Designing a nanobody against immunity protein 27

The target was immunity protein 27 of a bacterial polymorphic toxin system. The site was a largely hydrophobic surface spread over helix, strands and loops, with the acidic D44 and E45 and the basic K40 among its charged residues.

Target sequence: MKLKSEETKLIGNWIFDNEKIITDPVSERINYLIKNYLIKIKTDESGWDILYQDIEDKRYWELIFSQSNLQGGGPPSLLSIDETIAKKKYNILNK

Starting nanobody: QVQLVESGGGLVQAGGSLRLSCAASGITIINLILAWYRQDPGKQRALVARISGRDDARYDDSVKGRFTISRDNAKNTVHLQMNSLKPEDTAVYYCNALDPDTLKQYWGQGTQVTVSS

Structure prediction before any mutation:
Amino acid sequence: MKLKSEETKLIGNWIFDNEKIITDPVSERINYLIKNYLIKIKTDESGWDILYQDIEDKRYWELIFSQSNLQGGGPPSLLSIDETIAKKKYNILNK
Amino acid sequence: QVQLVESGGGLVQAGGSLRLSCAASGITIINLILAWYRQDPGKQRALVARISGRDDARYDDSVKGRFTISRDNAKNTVHLQMNSLKPEDTAVYYCNALDPDTLKQYWGQGTQVTVSS
């Protein structure tokens, strides 16, 4: 269940079952990782994006909820993010 | 037990306004991502508006400037102010809440909005 070194993104989806929306297996794996493995660092200023860190390889990951403007606020995605970009976006090394 | 209950739907003439409300119980909405979706017959639910835990609001292009999503954390409610309504806004509207810490979602049962010409 750990993130592999070659993985850079996990894209969750909603599965539509008639009139209901249910989570897919990737979304369940993202939930497992953020709950049991990744370390939550900070939420961004907009309140949409959340930064996590993999404690073993120190990579940064973003949890985001936008796959298109029409489908925004939908299923989760977990995306790796460059350390320099992450620190600027989330104001980690600034007061 | 978590429940979302929509209200405020109904029949309105084109150009009119409606205010949808969604009351949450069994959960505090403060840090949740909240949204309104609509469903047309035979189609999947489509996002209309969403609002982050820090009150950043996003809208489908078809409703920008006409609809406003807002939250009231003290009353544990989310609203959709619908102005300048058009017949094509006719749909069932659903309240949605997403807990970003658990990825659990909650849905209301929907409220019908019907816009007559």
């Amino acid at each position: 269940m750990k993130l592999k070194s070659e993985e850079t993104k996990l894209i969750g989806n909603w599965i539509f079952d008639n009139e209901k929306i249910i989570t897919d297996p990737v979304s369940e794996r993202i939930n497992y990782l953020i709950k049991n493995y990744l370390i939550k660092i900070k939420t961004d200023e907009s309140g949409w994006d959340i930064l996590y860190q993999d404690i073993e390889d120190k990579r940064y990951w973003e949890l985001i909820f936008s796959q298109s403007n029409l489908q925004g606020g939908g299923p989760p995605s977990l995306l790796s993010i460059d350390e320099t970009i992450a620190k600027k976006k989330y104001n980690i090394l600034n007061k | 037990q978590v429940q979302l209950v929509e209200s405020g739907g109904g029949l309105v003439q084109a150009g009119g306004s409606l205010r949808l409300s969604c009351a949450a119980s069994g959960i505090t909405i403060i840090n949740l991502i909240l949204a309104w979706y609509r469903q047309d017959p035979g189609k999947q639910r489509a996002l209309v508006a969403r609002i982050s835990g820090r009150d950043d609001a996003r809208y489908d292009d078809s409703v920008k400037g006409r609809f406003t999503i807002s939250r009231d954390n003290a009353k544990n409610t989310v609203h959709l102010q619908m102005n300048s309504l058009k017949p094509e806004d006719t749909a069932v509207y659903y309240c949605n809440a997403l807990d970003p810490d658990t990825l659990k979602q909650y849905w209301g049962q929907g409220t019908q909005v019907t816009v007559s010409s």

Numbering runs sequentially along each chain rather than following an antibody scheme. Nothing was measured: all structures and binding effects are computational predictions. Each trial was compared with the parent sequence, meaning the best design up to that point.

Trial 1 combined R50->Y and I51->M in CDR2 with L98->A in CDR3, and the predicted interface was far worse. In the parent, R50 lay against target W48 and hydrogen-bonded to the backbone of target F65. Binder L98 also touched F65, while I51 only grazed W48. The variant had no reliable pose, so the damage could not be assigned to one substitution.

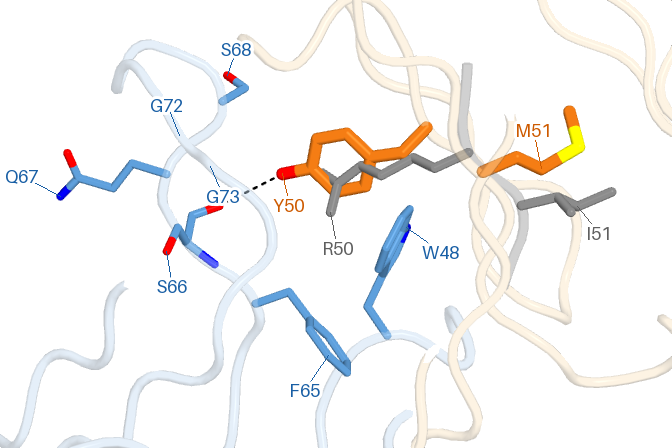
R50->Y and I51->M near target W48, F65 and G72, with old side chains gray, new ones orange and target residues blue. Throughout, dashed lines are the polar contacts of just the one model drawn; the text goes by what most predictions agree on, which may be fewer bonds.

Trial 2 made I51->L and R58->Y in CDR2 and L103->V in CDR3, and was predicted to perform far worse than the parent. R58 had rested on target W48, and L103 had nestled among target I30, N31, I34, F65 and P76. A shorter valine might underfill that greasy patch, but no dependable complex emerged to check this.

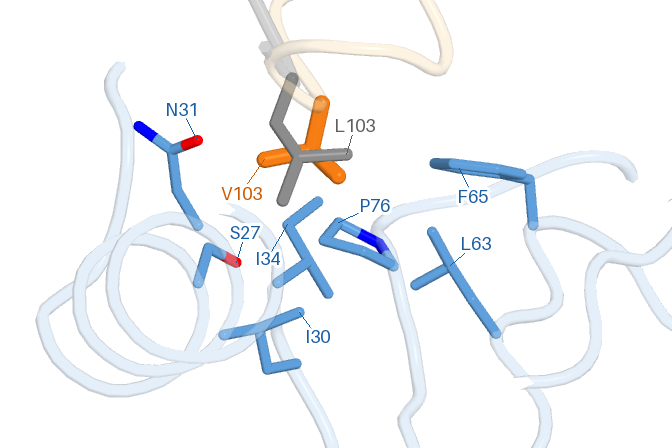
L103->V beside target I30, N31, I34, F65 and P76.

In trial 3, R58->S, P100->G and L103->Q together greatly impaired modelled binding. Binder P100 had contacted target I50 and F65. Glycine removes that ring and loosens CDR3, while glutamine brings a polar amide to the L103 patch. Either could have hurt, as could shortening R58, and the pose was too uncertain to tell.

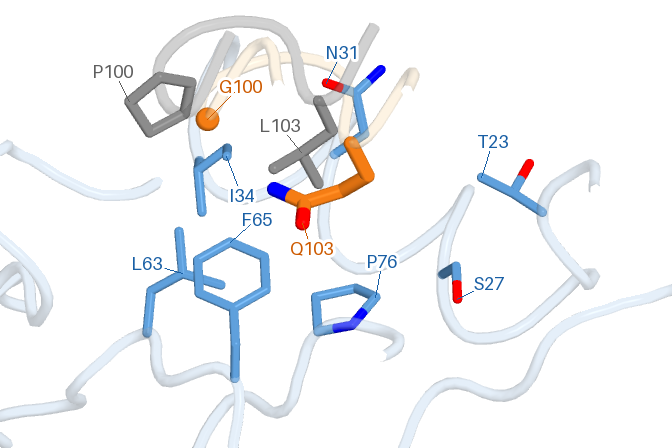
L103->Q and P100->G near target N31, I34, F65 and P76.

Trial 4 joined I33->V in CDR1 with R50->F and D56->T in CDR2, giving a far poorer predicted interface. I33 had touched target W48 and F65, and D56 had hydrogen-bonded to W48. The variant found no convincing pose. As in trial 1, an aromatic ring sat at position 50, though again alongside other changes.

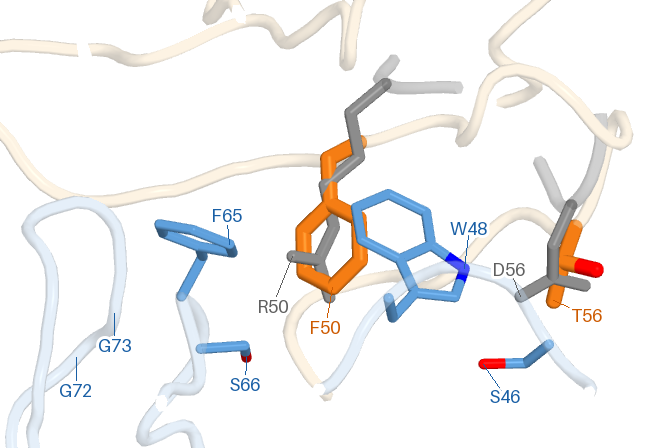
R50->F and D56->T near target S46, W48 and F65.

The I29->S variant of trial 5 was predicted to perform on par with the parent. Neither side chain at this CDR1 position kept steady contact with the target. A backbone hydrogen bond appeared between binder R45 and target G72 without evident benefit, and the starting sequence remained the parent.

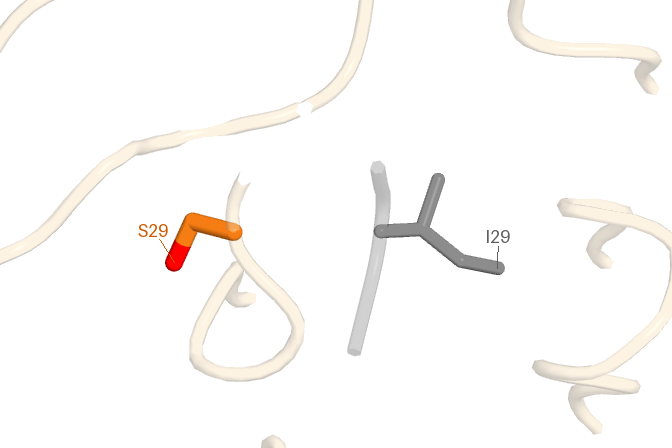
I29->S, with the old binder overlaid on the new pose and no target residue close enough to draw.

In trial 6, R50->P greatly boosted predicted binding. Proline gave up the hydrogen bond to the target F65 backbone, kept contact with W48 and added G72. In the binder's framework, R45 now met target F16 and W107 met target W14. A compact residue probably let the target's glycine-rich loop settle closer than arginine had allowed. This variant became the parent.

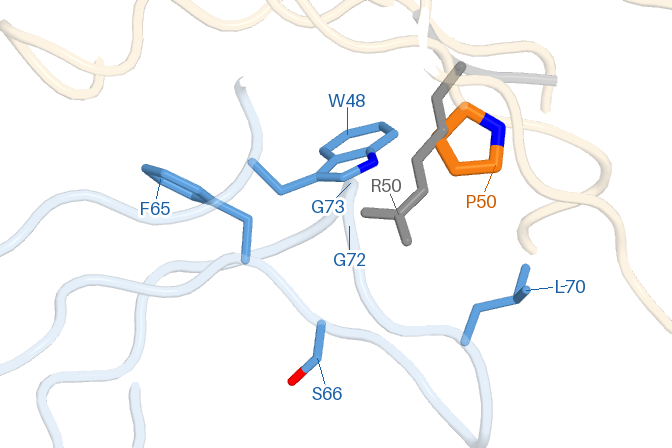
R50->P among target W48, L70, G72 and G73.

With Q105->M in trial 7, the modelled interface was about as good as before. Both side chains at this CDR3 position leaned on target W14. Methionine suits an aromatic partner, but binder L103 lost touch with target I30, and binder W107 with W14. The parent was kept.

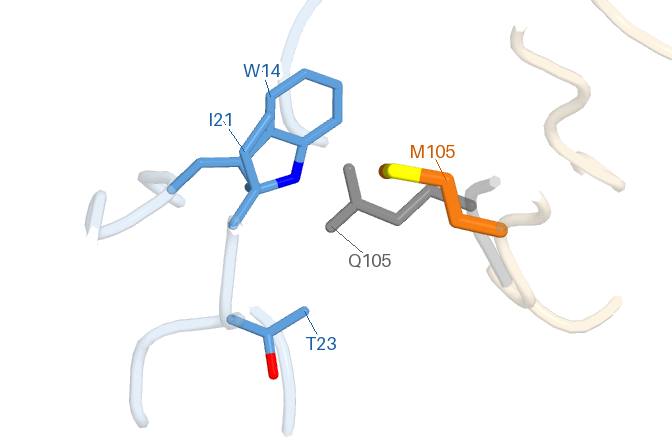
Q105->M near target W14, I21 and T23.

Trial 8, R54->Q in CDR2, was also predicted to perform on par with the parent. Glutamine stayed against target S46 and G47 but lost arginine's hydrogen bond to the D44 backbone. That bond and the positive charge therefore seemed to add little, despite the acidic neighbors. The substitution was not kept.

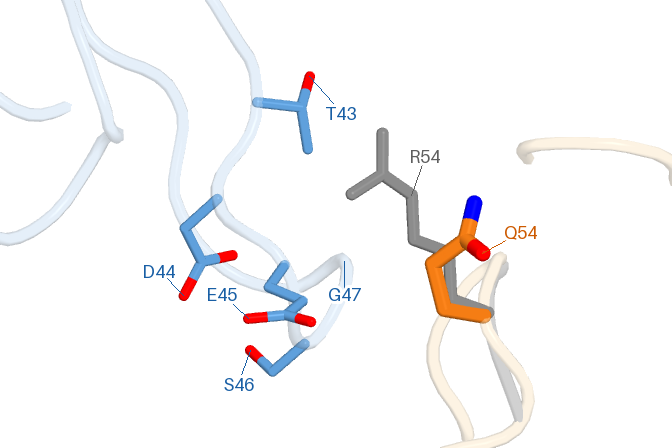
R54->Q beside target D44, S46 and G47.

In trial 9, I33->F boosted predicted binding. Phenylalanine kept isoleucine's contacts with target W48 and F65 and extended to G47, and binder D56 gained a backbone hydrogen bond to W48. The broader ring plausibly covered this aromatic surface better, even though binder R58 left W48 and binder W107 left W14. The new parent carried F33 and P50.

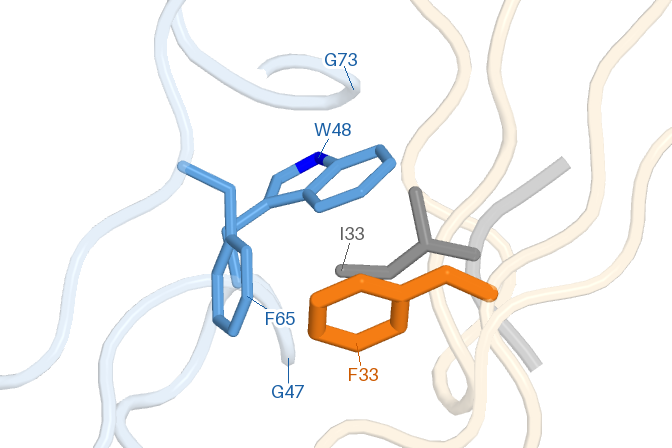
I33->F against target G47, W48 and F65.

For R54->K in trial 10, the computed interface was essentially no better or worse. Lysine preserved the hydrogen bond to the target D44 backbone and the contacts with S46 and G47, dropping only T43. Like glutamine, it suggested a position tolerant of long polar side chains. The parent stood.

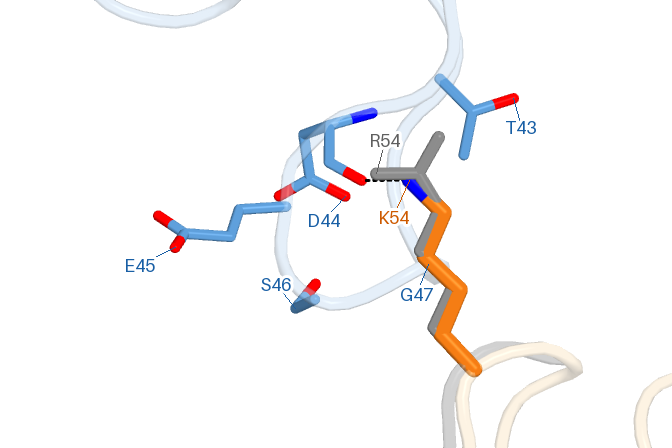
R54->K along target T43, D44, S46 and G47.

The P50->T variant of trial 11 was predicted to perform about as well as the parent. Threonine held target W48 and G73 but not G72. Binder Y37 gained a hydrogen bond to target Q67 and R58 returned to W48, while binder F33, R45 and L47 each shed some contact. Proline stayed, but the tie suggested that small size mattered more here than its ring.

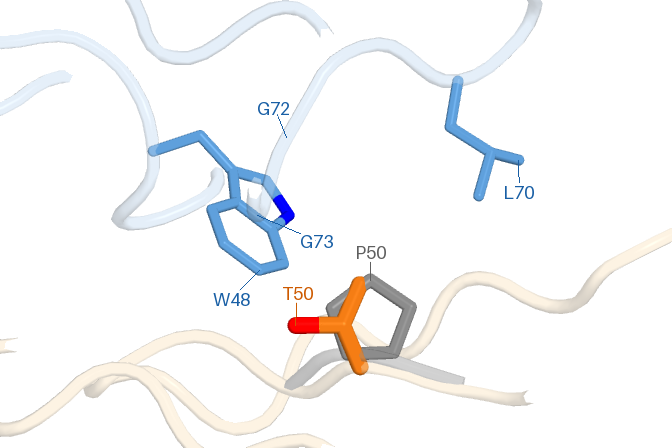
P50->T near target W48, G72 and G73.

Trial 12 combined F33->D, R54->K and the CDR3 substitution T102->G, which sharply impaired predicted binding and left no trustworthy pose. R54->K had been harmless alone, and T102 had only brushed target N31. The likeliest cause was replacing the ring against target W48 and F65 with a charged aspartate, although a loop loosened by glycine could not be excluded.

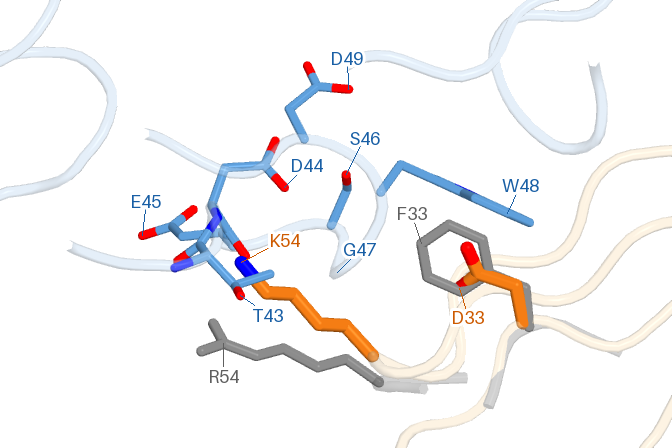
R54->K and F33->D near target D44, G47 and W48, with the variant overlaid on the earlier pose.

With S52->A in trial 13, the predicted interface was worse. Alanine at this CDR2 position still touched target G47 and W48, but could not make serine's hydrogen bond to the S46 backbone. Since the two residues differ only by a hydroxyl, that bond probably mattered. Serine stayed.

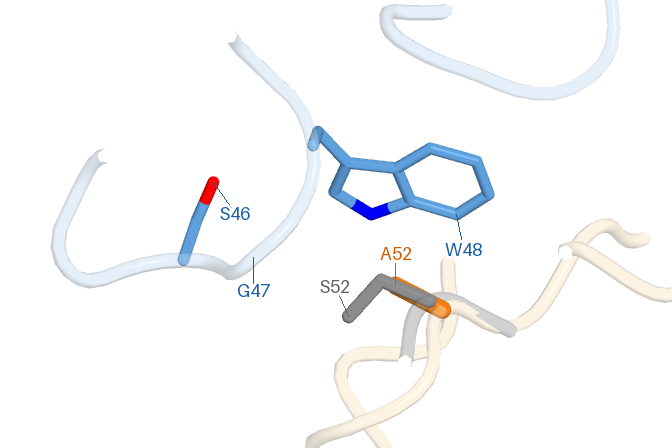
S52->A beside target S46, G47 and W48.

Trial 14, D56->P, was predicted to perform far worse than the parent, with no reliable pose. Aspartate had lain against target S46 and W48, hydrogen-bonding to W48 through both side chain and backbone. Proline has neither a carboxylate nor a backbone NH, and it may also have distorted CDR2.

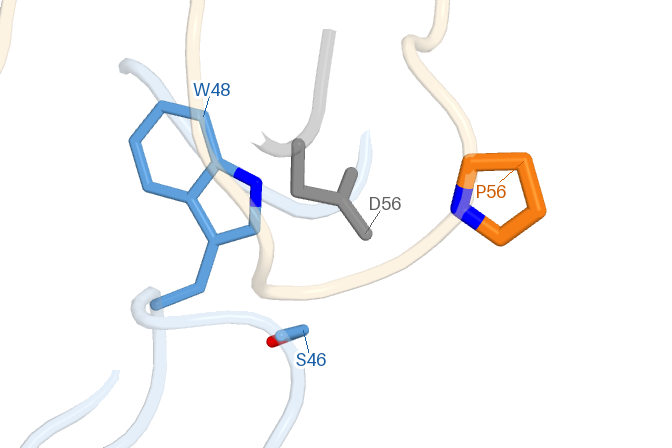
D56->P near target S46 and W48, with the variant overlaid on the earlier pose.

In trial 15, I51->M made no real difference to modelled binding and was not kept. Methionine, like isoleucine, only grazed target W48, though binder P50 picked up target L70. This hinted that trial 1 had suffered from its other substitutions, albeit in a different parent.

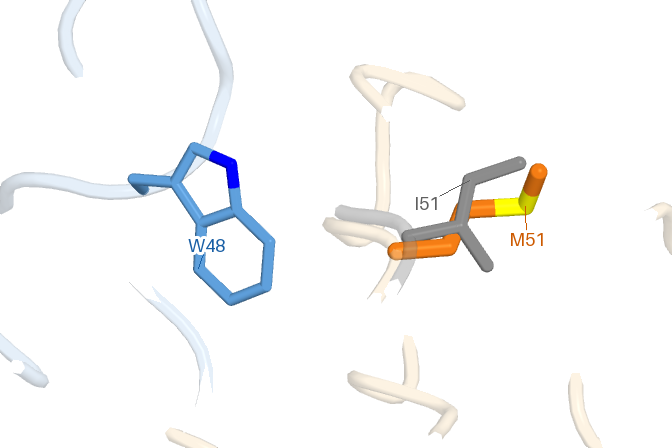
I51->M near target W48.

Trial 16 brought together R54->K, R58->G and Q105->M, and the predicted interface was better. K54 kept the hydrogen bond to the target D44 backbone, and M105 stayed on target W14. R58 had contacted target Q71 and bonded to its backbone, whereas glycine merely skimmed L70. Binder P50 gained L70, L47 lost it, and D56 lost its backbone bond to W48.

These contacts did not explain the gain. The substitutions at 54 and 105 had each been neutral alone, which made R58->G a candidate, but it was never tested separately. All three were carried forward.

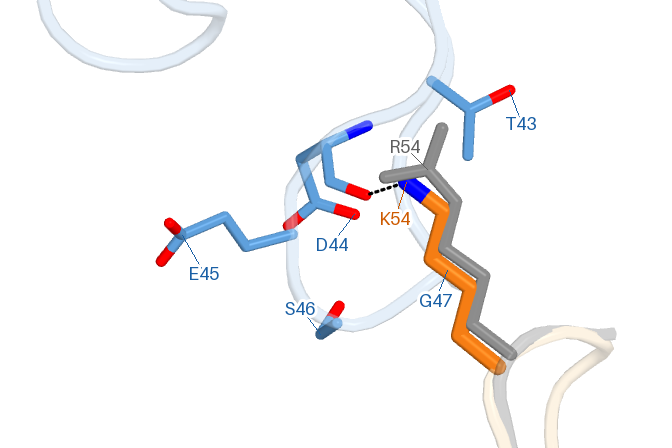
R54->K beside target D44, S46 and G47.

That variant was the best overall. With I33->F, R50->P, R54->K, R58->G and Q105->M, it had a confidently modelled interface and was predicted to bind far better than the starting nanobody.

Final nanobody: QVQLVESGGGLVQAGGSLRLSCAASGITIINLFLAWYRQDPGKQRALVAPISGKDDAGYDDSVKGRFTISRDNAKNTVHLQMNSLKPEDTAVYYCNALDPDTLKMYWGQGTQVTVSS

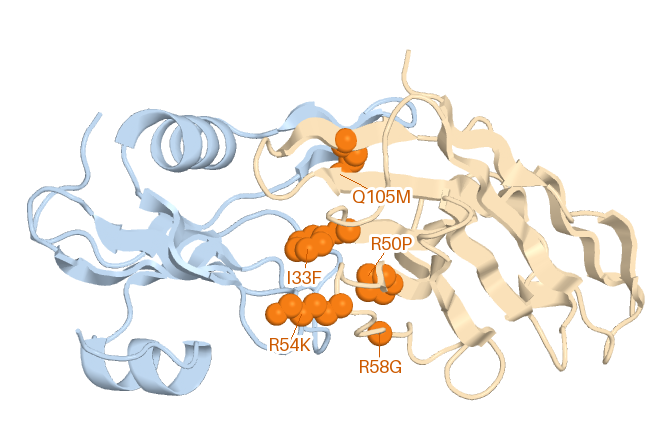
The final complex, with the target pale blue, the binder pale orange and side chains that differ from the start as orange spheres.

The predictions favored a binder built around target W48 and F65. That meant an aromatic ring at binder position 33 and a compact proline or threonine at 50, beside the target's G72 and G73. They also favored serine at 52, bonding to the target S46 backbone, and aspartate at 56, bonding to W48. Position 54 accepted arginine, lysine or glutamine, and the substitutions tried alone at 29, 51 and 105 mattered little.

In CDR3, the best model kept nonpolar L98, P100 and L103 around target F65 and a salt bridge from D101 to target K40, while framework residues covered target F16 and I21. None of these was tested in isolation. The predictions argued against arginine at 50, alanine at 52 and proline at 56. More tentatively, since the evidence came from combined substitutions, they disfavored aromatics at 50, aspartate at 33, and smaller or more polar residues at the hydrophobic CDR3 contacts.